The target is a bacterial Antitoxin SocA-like Panacea domain-containing protein.

Target sequence: MADAKLGMKAGLARFSMRWTMVEAVDVAAYILTLTGPVTTMKLQKLVFYTQARFLVKNGKPLFRNRIEAWINGPVVPDLFHRHTGMFMIGPGQLAASAGLSDRAREAASAVVRVLGPFSGEQLRQLSHNEKPWQDARHGREPEDRSDQEISIEAMRTFYSSPECANPALR

Starting minibinder sequence: GKVPEWVLELLEVFREVYKKKGKPLTEEEIEEINRAYAKKKGKSEEDLEEALRYVRYAHGEAVSLMKP

Co-folded model of the target and the binder:
């Protein structure tokens, strides 16, 4: 009796929320299991839209990594540094530290189903036509460099609004 | 659709060259590396052309992504 109860408590401690927090790289690693190999551009956009969908559906961010409005669309710099030098990334090539919850997997799966058929270039263009990226650019020319943050609040506001026509966020 | 397995192997060769060089590859470098690897693997000219499309596309998107 005592051994079974102690084992159950030890098991629950191993699954505490502090030990299962996710980072953008954990989301990326999961996405790769769904898509197979993709370009680094495409991976960055799919991770961005997974955050956006999770935020819209669950009211809070999936990961807390900063997202920036780079020339070629939203980028998570913490993730960018994990794929330095790579052109294409396949399953198992990113070291993930945590698995995703059911809700996180659902968000990633929905994004991949809807947006996965698009190229990285098409996803870049999609992001350029949406307020979160546009507004973070502060009126800069498309080719101007910027590391301005795309805030969670900007994402929540636009992606939950009727103005958003993005099929992955409906 | 799917990227052939030998092309995924080739992309790892490119990753190593890129890491050593530290900057974008030239078209000449891309063609030379592709052709040499395709010959090593006994691939046809059609296979080489397909691989070139994948590598040029992936390299181009990676270079674009490097621009904050």
């Amino acid at each position: 009796m005592a051994d079974a109860k102690l084992g159950m408590k030890a098991g629950l401690a191993r699954f505490s929320m502090r030990w299962t927090m996710v980072e953008a790289v954990d989301v990326a690693a999961y996405i790769l299991t769904l898509t197979g190999p993709v370009t680094t551009m495409k991976l960055q956009k799919l991770v961005f839209y997974t955050q956006a969908r999770f935020l819209v559906k669950n009211g809070k961010p999936l990961f807390r990594n900063r997202i920036e409005a780079w020339i070629n669309g939203p980028v998570v710099p913490d993730l960018f540094h994990r794929h330095t030098g790579m052109f294409m990334i396949g399953p198992g090539q990113l070291a993930a530290s945590a698995g995703l919850s059911d809700r996180a997997r659902e968000a990633a799966s929905a994004v991949v189903r809807v947006l996965g058929p698009f190229s990285g270039e098409q996803l870049r263009q999609l992001s350029h036509n949406e307020k979160p990226w546009q507004d973070a650019r502060h009126g800069r020319e498309p080719e101007d460099r910027s590391d301005q943050e795309i805030s969670i609040e900007a994402m929540r506001t636009f992606y939950s609004s009727p103005e958003c026509a993005n099929p992955a966020l409906r | 659709g799917k990227v052939p397995e030998w092309v995924l192997e080739l992309l790892e060769v490119f990753r190593e060259v890129y890491k050593k060089k530290g900057k974008p590859l030239t078209e000449e470098e891309i063609e030379e590396i592709n052709r040499a690897y395709a010959k090593k693997k006994g691939k046809s000219e059609e296979d080489l052309e397909e691989a070139l499309r994948y590598v040029r596309y992936a390299h181009g998107e990676a270079v674009s992504l490097m621009k904050p």

All structures and outcomes here are computed rather than measured, so read every effect on binding as a prediction.

Does S64→A impair binding to the target? S64, in the binder's third helix, makes a hydrogen bond through its backbone to target N72. No, predicted binding improves. The bond survives, since it never needed the serine hydroxyl. The contacts don't explain the gain, though alanine's stronger preference for helices may help. This mutant replaces the starting design as the reference, the best design so far and the one on which new mutations are made.

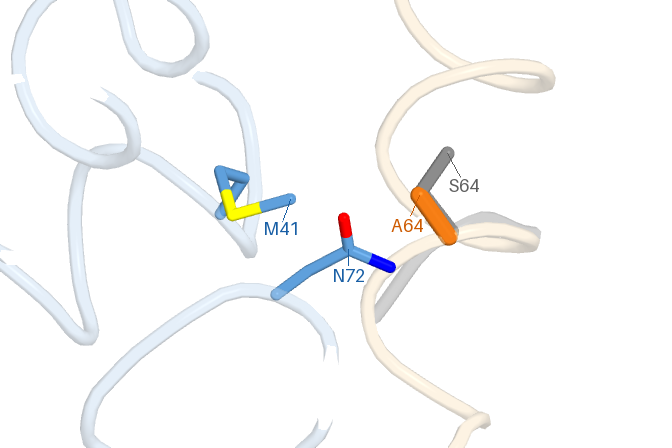
S64→A beside target M41 and N72, with the old side chain in gray, the new one in orange and target residues in blue. Here and below, any dashes link polar atoms that lie close in one sampled model; the text goes by what most predictions agree on, which may be fewer bonds.

Were the binder to carry H59→L, replacing a third-helix histidine that rests against target F87, how would it fare? Likely worse than the reference. Leucine still touches F87, but binder L11 and L25 lose contact with that ring, and binder K67 loses its backbone hydrogen bond to target I71. Binder E61 does gain a bond to the backbone of target G120, so the whole binder may have shifted into a poorer fit. H59 stays.

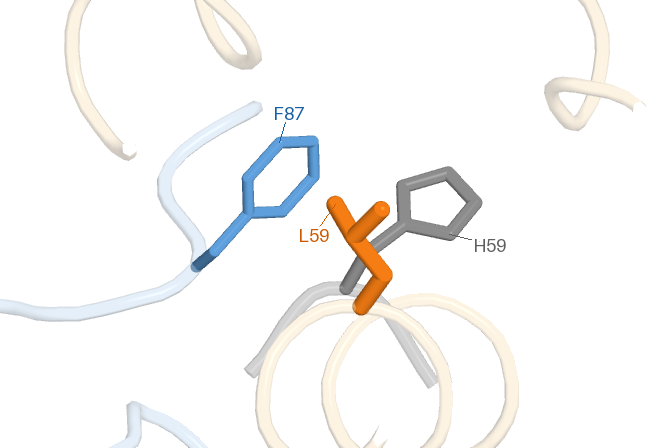
H59→L next to target F87.

Should E61→N be considered a gain-of-binding mutation? From the third helix, E61 hydrogen-bonds to target T39 and the backbone of E121, while lying against T39, M41 and G120. No, it is predicted to lose a great deal of binding, and E61 is kept. The mutant cannot be placed reliably on the target. Asparagine is shorter than glutamate and uncharged, so it probably cannot sustain the same hydrogen bonds.

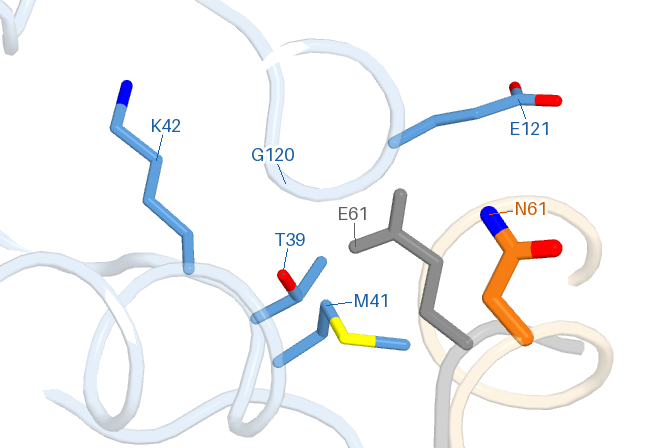
E61→N laid onto the earlier design's pose, with target T39, M41, K42, G120 and E121.

Does P68→F leave affinity intact? P68 ends the binder's tail, where it touches target W70 and R145 and forms backbone hydrogen bonds with I71 and S146. Yes, predicted affinity is about the same. Phenylalanine keeps the W70 contact and the S146 bond but gives up the others. A larger hydrophobic ring seems to offer no net benefit here, and the reference is unchanged.

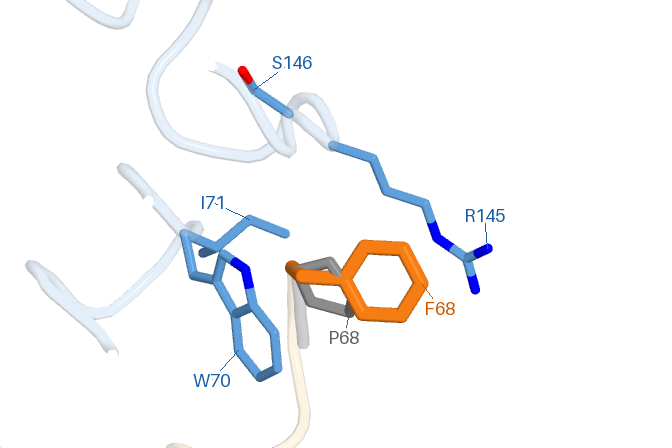
P68→F among target W70, I71, R145 and S146.

Does L65→W impair binding? This third-helix leucine nestles among target T40, M41, Q44 and F80. Yes, predicted binding is severely impaired, and no convincing bound arrangement emerges. The likely problem is size: a hollow that accommodates leucine may have no room for tryptophan's rigid double ring. The binder keeps L65.

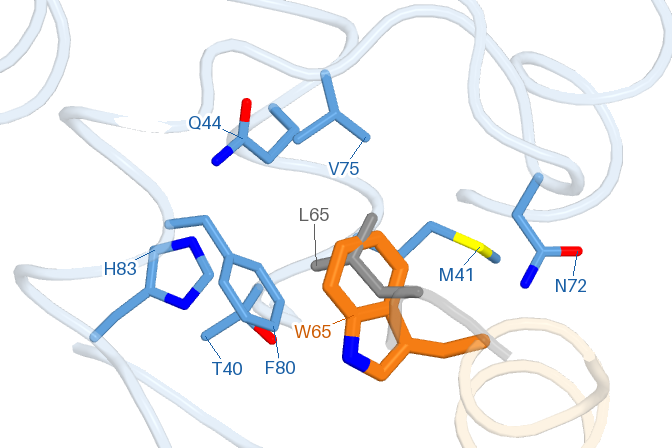
L65→W with target T40, M41, Q44, N72, V75, F80 and H83.

How would the binder fare with F14→W, which enlarges a first-helix aromatic residue that leans on target F87? Likely far worse than the reference. Its position on the target becomes uncertain, leaving no new contacts to interpret. The extra bulk may crowd F87 or disturb the packing of the binder's own helices. The mutation is dropped.

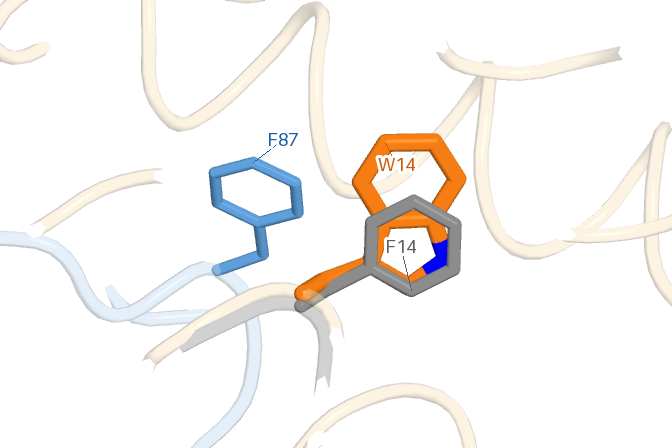
F14→W beside target F87.

Does Y54→W count as a gain-of-binding mutation? Y54 sits in the third helix and makes no consistent contact with the target. Yes, it is predicted to gain binding. Tryptophan reaches target M88, and binder V3 picks up a contact with target P37. The broader ring probably spans a gap that tyrosine left open, and methionine's flexible, sulfur-containing side chain is a good partner for an aromatic face. W54 joins A64 in the reference.

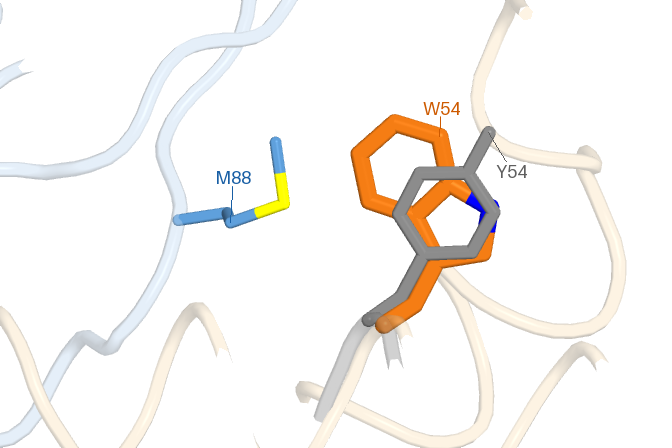
Y54→W next to target M88.

Is affinity left intact by E61→H? In the current reference, this glutamate touches target T39, M41 and G120, and hydrogen-bonds to T39 and the backbones of G120 and E121. No, predicted affinity drops sharply. As with asparagine, there is no trustworthy model of the complex. G120 and E121 begin a target helix, where exposed backbone NH groups tend to welcome a negative charge, and both replacements may suffer for lacking one. E61 remains.

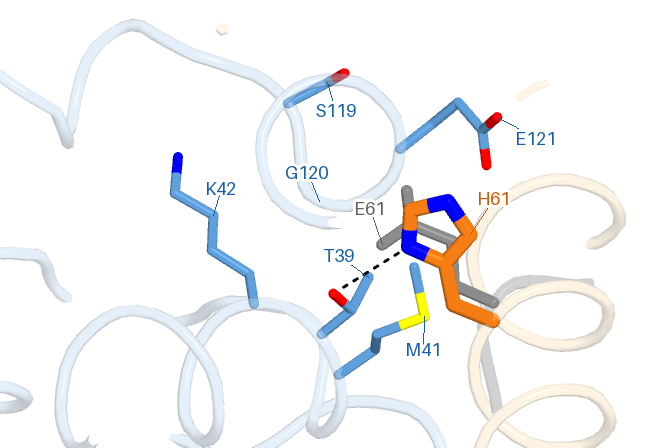
E61→H with target T39, M41, K42, S119, G120 and E121.

Does L65→V weaken binding, given that this binder leucine contacts target T40, M41, Q44 and F80? Yes, modelled binding is weaker. Valine holds on to M41 and Q44 but no longer reaches T40 or F80, and a contact gained between binder P68 and target R145 does not compensate. With tryptophan apparently too large and valine too short, the site seems to select for size and shape. Leucine is retained.

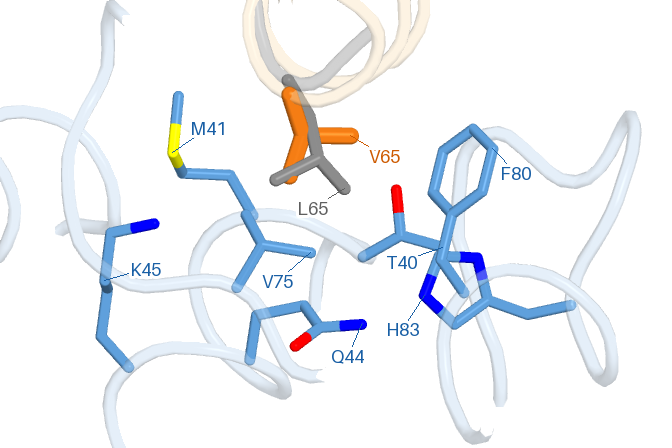
L65→V among target T40, M41, Q44, K45, V75, F80 and H83.

Were the binder to carry R15→H, changing a first-helix arginine that lies along target G85 and M86, how would it compare? Likely better than the reference. Histidine settles against target M86, F87 and M88 and hydrogen-bonds to the backbones of F87 and M88. Binder V3, L11 and A58 lose contact with target P37, F87 and M88, respectively. A compact ring that can both donate and accept hydrogen bonds plausibly suits this loop well enough to outweigh those losses. H15 is carried forward.

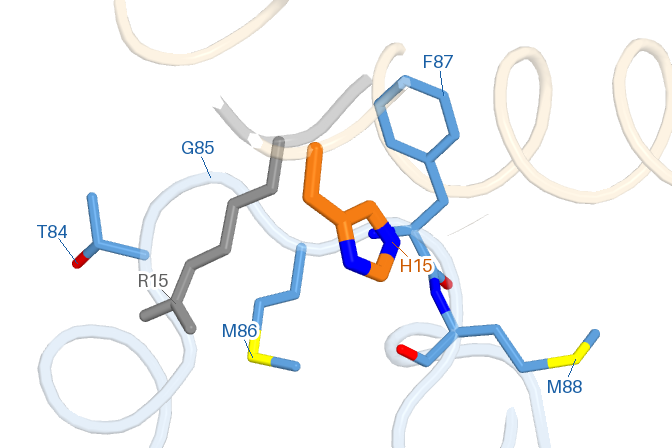
R15→H alongside target T84, G85, M86, F87 and M88.

Should P68→R be considered a gain-of-binding mutation? The binder's terminal proline currently rests on target W70 and shares backbone hydrogen bonds with I71 and S146. Yes, the prediction is a gain. Arginine keeps the W70 contact and the I71 bond, loses the S146 bond, and forms a salt bridge with the target's E68. Since phenylalanine brought no improvement here, the charge pairing is the likely benefit, even with the target's positive R145 close by. R68 enters the reference.

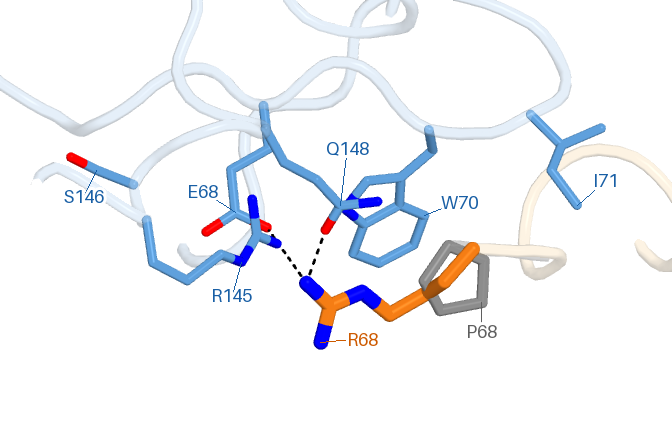
Binder P68→R with target E68, W70, I71, R145, S146 and Q148.

Does K19→I preserve affinity? K19 belongs to the binder's first helix and touches target G85. No, computed affinity falls steeply. Isoleucine only grazes target T84 and G85. Meanwhile, binder H15 moves its hydrogen bonding from the backbones of target F87 and M88 to that of G85, and trades its F87 contact for one with G85. Much of the damage may therefore be indirect, with the branched side chain unsettling its neighbour one helical turn away. K19 stays.

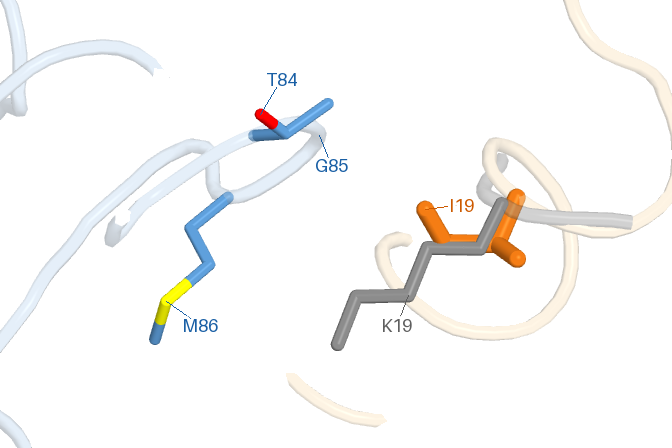
K19→I near target T84, G85 and M86.

Does K67→L impair binding? This lysine in the binder's tail sits against target I71, and their backbones share a hydrogen bond. No, binding is predicted to be left intact. Leucine preserves both interactions, although binder A58 loses touch with target M88. The backbone probably matters more here than the charge does. With no clear gain, the reference keeps K67.

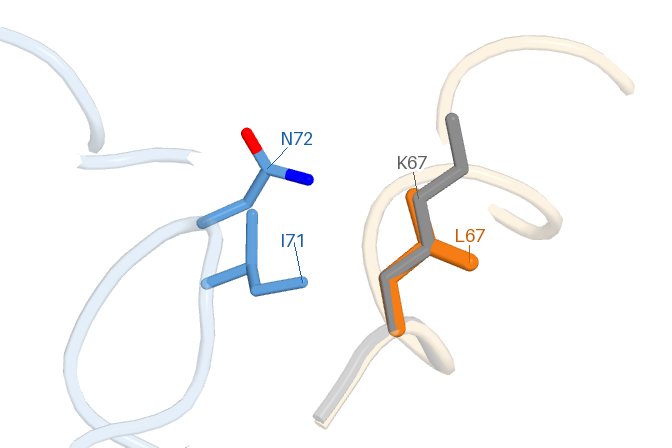
K67→L beside target I71 and N72.

How would the binder fare with A58→R, at a third-helix position tucked against target F87 and M88? Likely far worse than the reference. The mutant has no dependable placement on the target. Alanine's methyl group lets the helix approach these hydrophobic residues closely, whereas a long, charged arginine would probably clash with them or be costly to bury. A58 is kept.

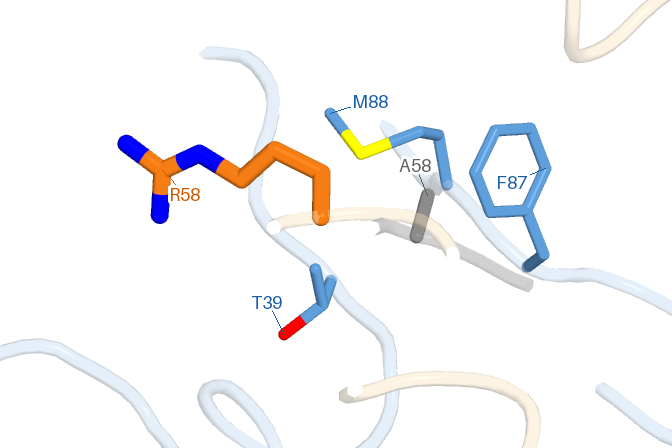
A58→R with target T39, F87 and M88.

Is F14→M a gain-of-binding mutation? It replaces the first-helix ring that meets target F87 with a flexible chain. No, the predicted effect is neutral. Methionine only brushes F87, and binder V3, W54 and A58 lose their contacts with target M88, so the contacts alone don't explain the even result. Taken with the tryptophan mutant, it suggests that this position tolerates a slimmer hydrophobic residue far better than a bulkier one. F14 remains.

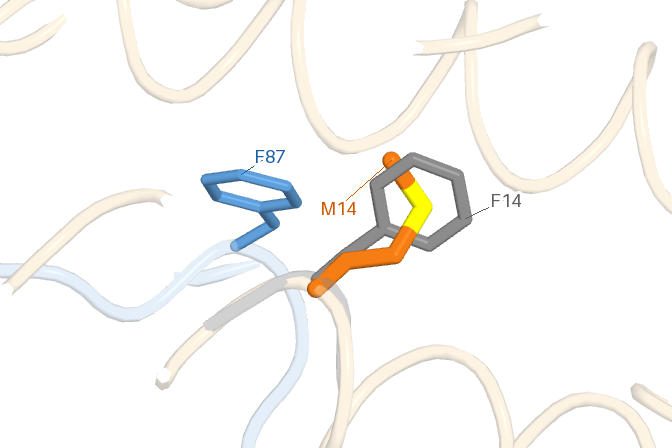
F14→M next to target F87.

Does Y18→T leave affinity intact? This first-helix tyrosine lies against target G85 and F87. Yes, affinity is expected to hold. The much smaller threonine touches both residues, although binder K19 loses its contact with G85. The aromatic ring appears dispensable, but removing it brings no advantage, so the mutation is not adopted.

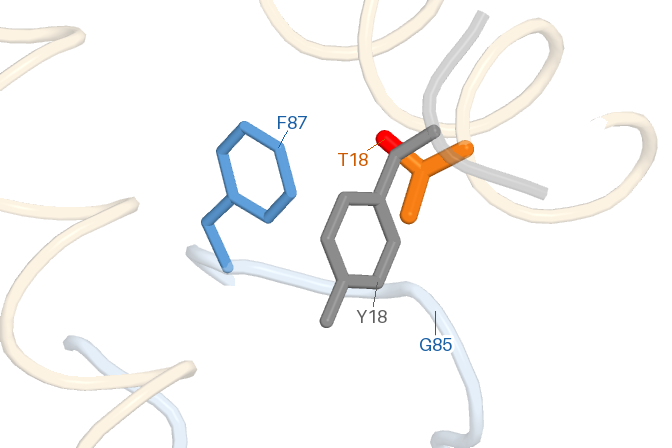
Y18→T beside target G85 and F87.

The best design overall carries R15→H + Y54→W + S64→A + P68→R. Its interface is modelled with confidence, and it is predicted to bind far better than the starting design.

Its sequence is: GKVPEWVLELLEVFHEVYKKKGKPLTEEEIEEINRAYAKKKGKSEEDLEEALRWVRYAHGEAVALMKR

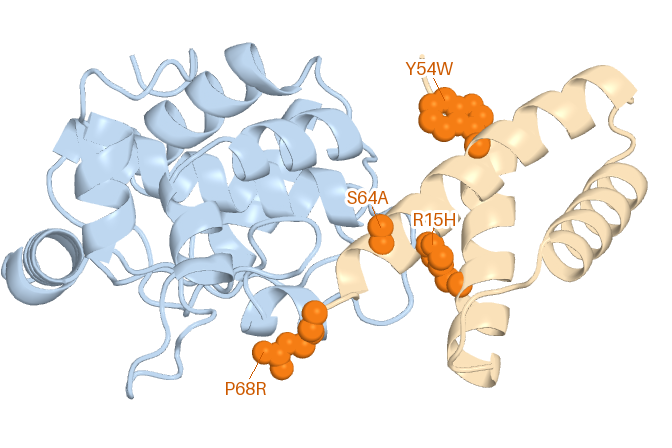
The whole final complex, with the target in pale blue, the binder in pale orange and the side chains that differ from the start as orange spheres.

The predictions favor a binder that grips the target's G85 to M88 loop between its first and third helices. On the binder, that means histidine at 15 to hydrogen-bond with the loop's backbone, tryptophan at 54 to reach target M88, and a small alanine at 58. Histidine is preferred to leucine at 59, and lysine to isoleucine at 19. Farther along the third helix, the interface relies on glutamate at 61 for hydrogen bonds around target T39 and E121, and on leucine at 65 to fit among target T40, M41, Q44 and F80. Alanine does better than serine at 64, and arginine at 68 supplies a positive partner for target E68.

There is more freedom at binder positions 14, 18 and 67, where methionine, threonine and leucine, respectively, are each tolerated on their own. What the predictions warn against is adding bulk at 14, 58 or 65, shortening L65, giving up the carboxylate of E61, or changing a neighbour in a way that pulls H15 off its backbone partners.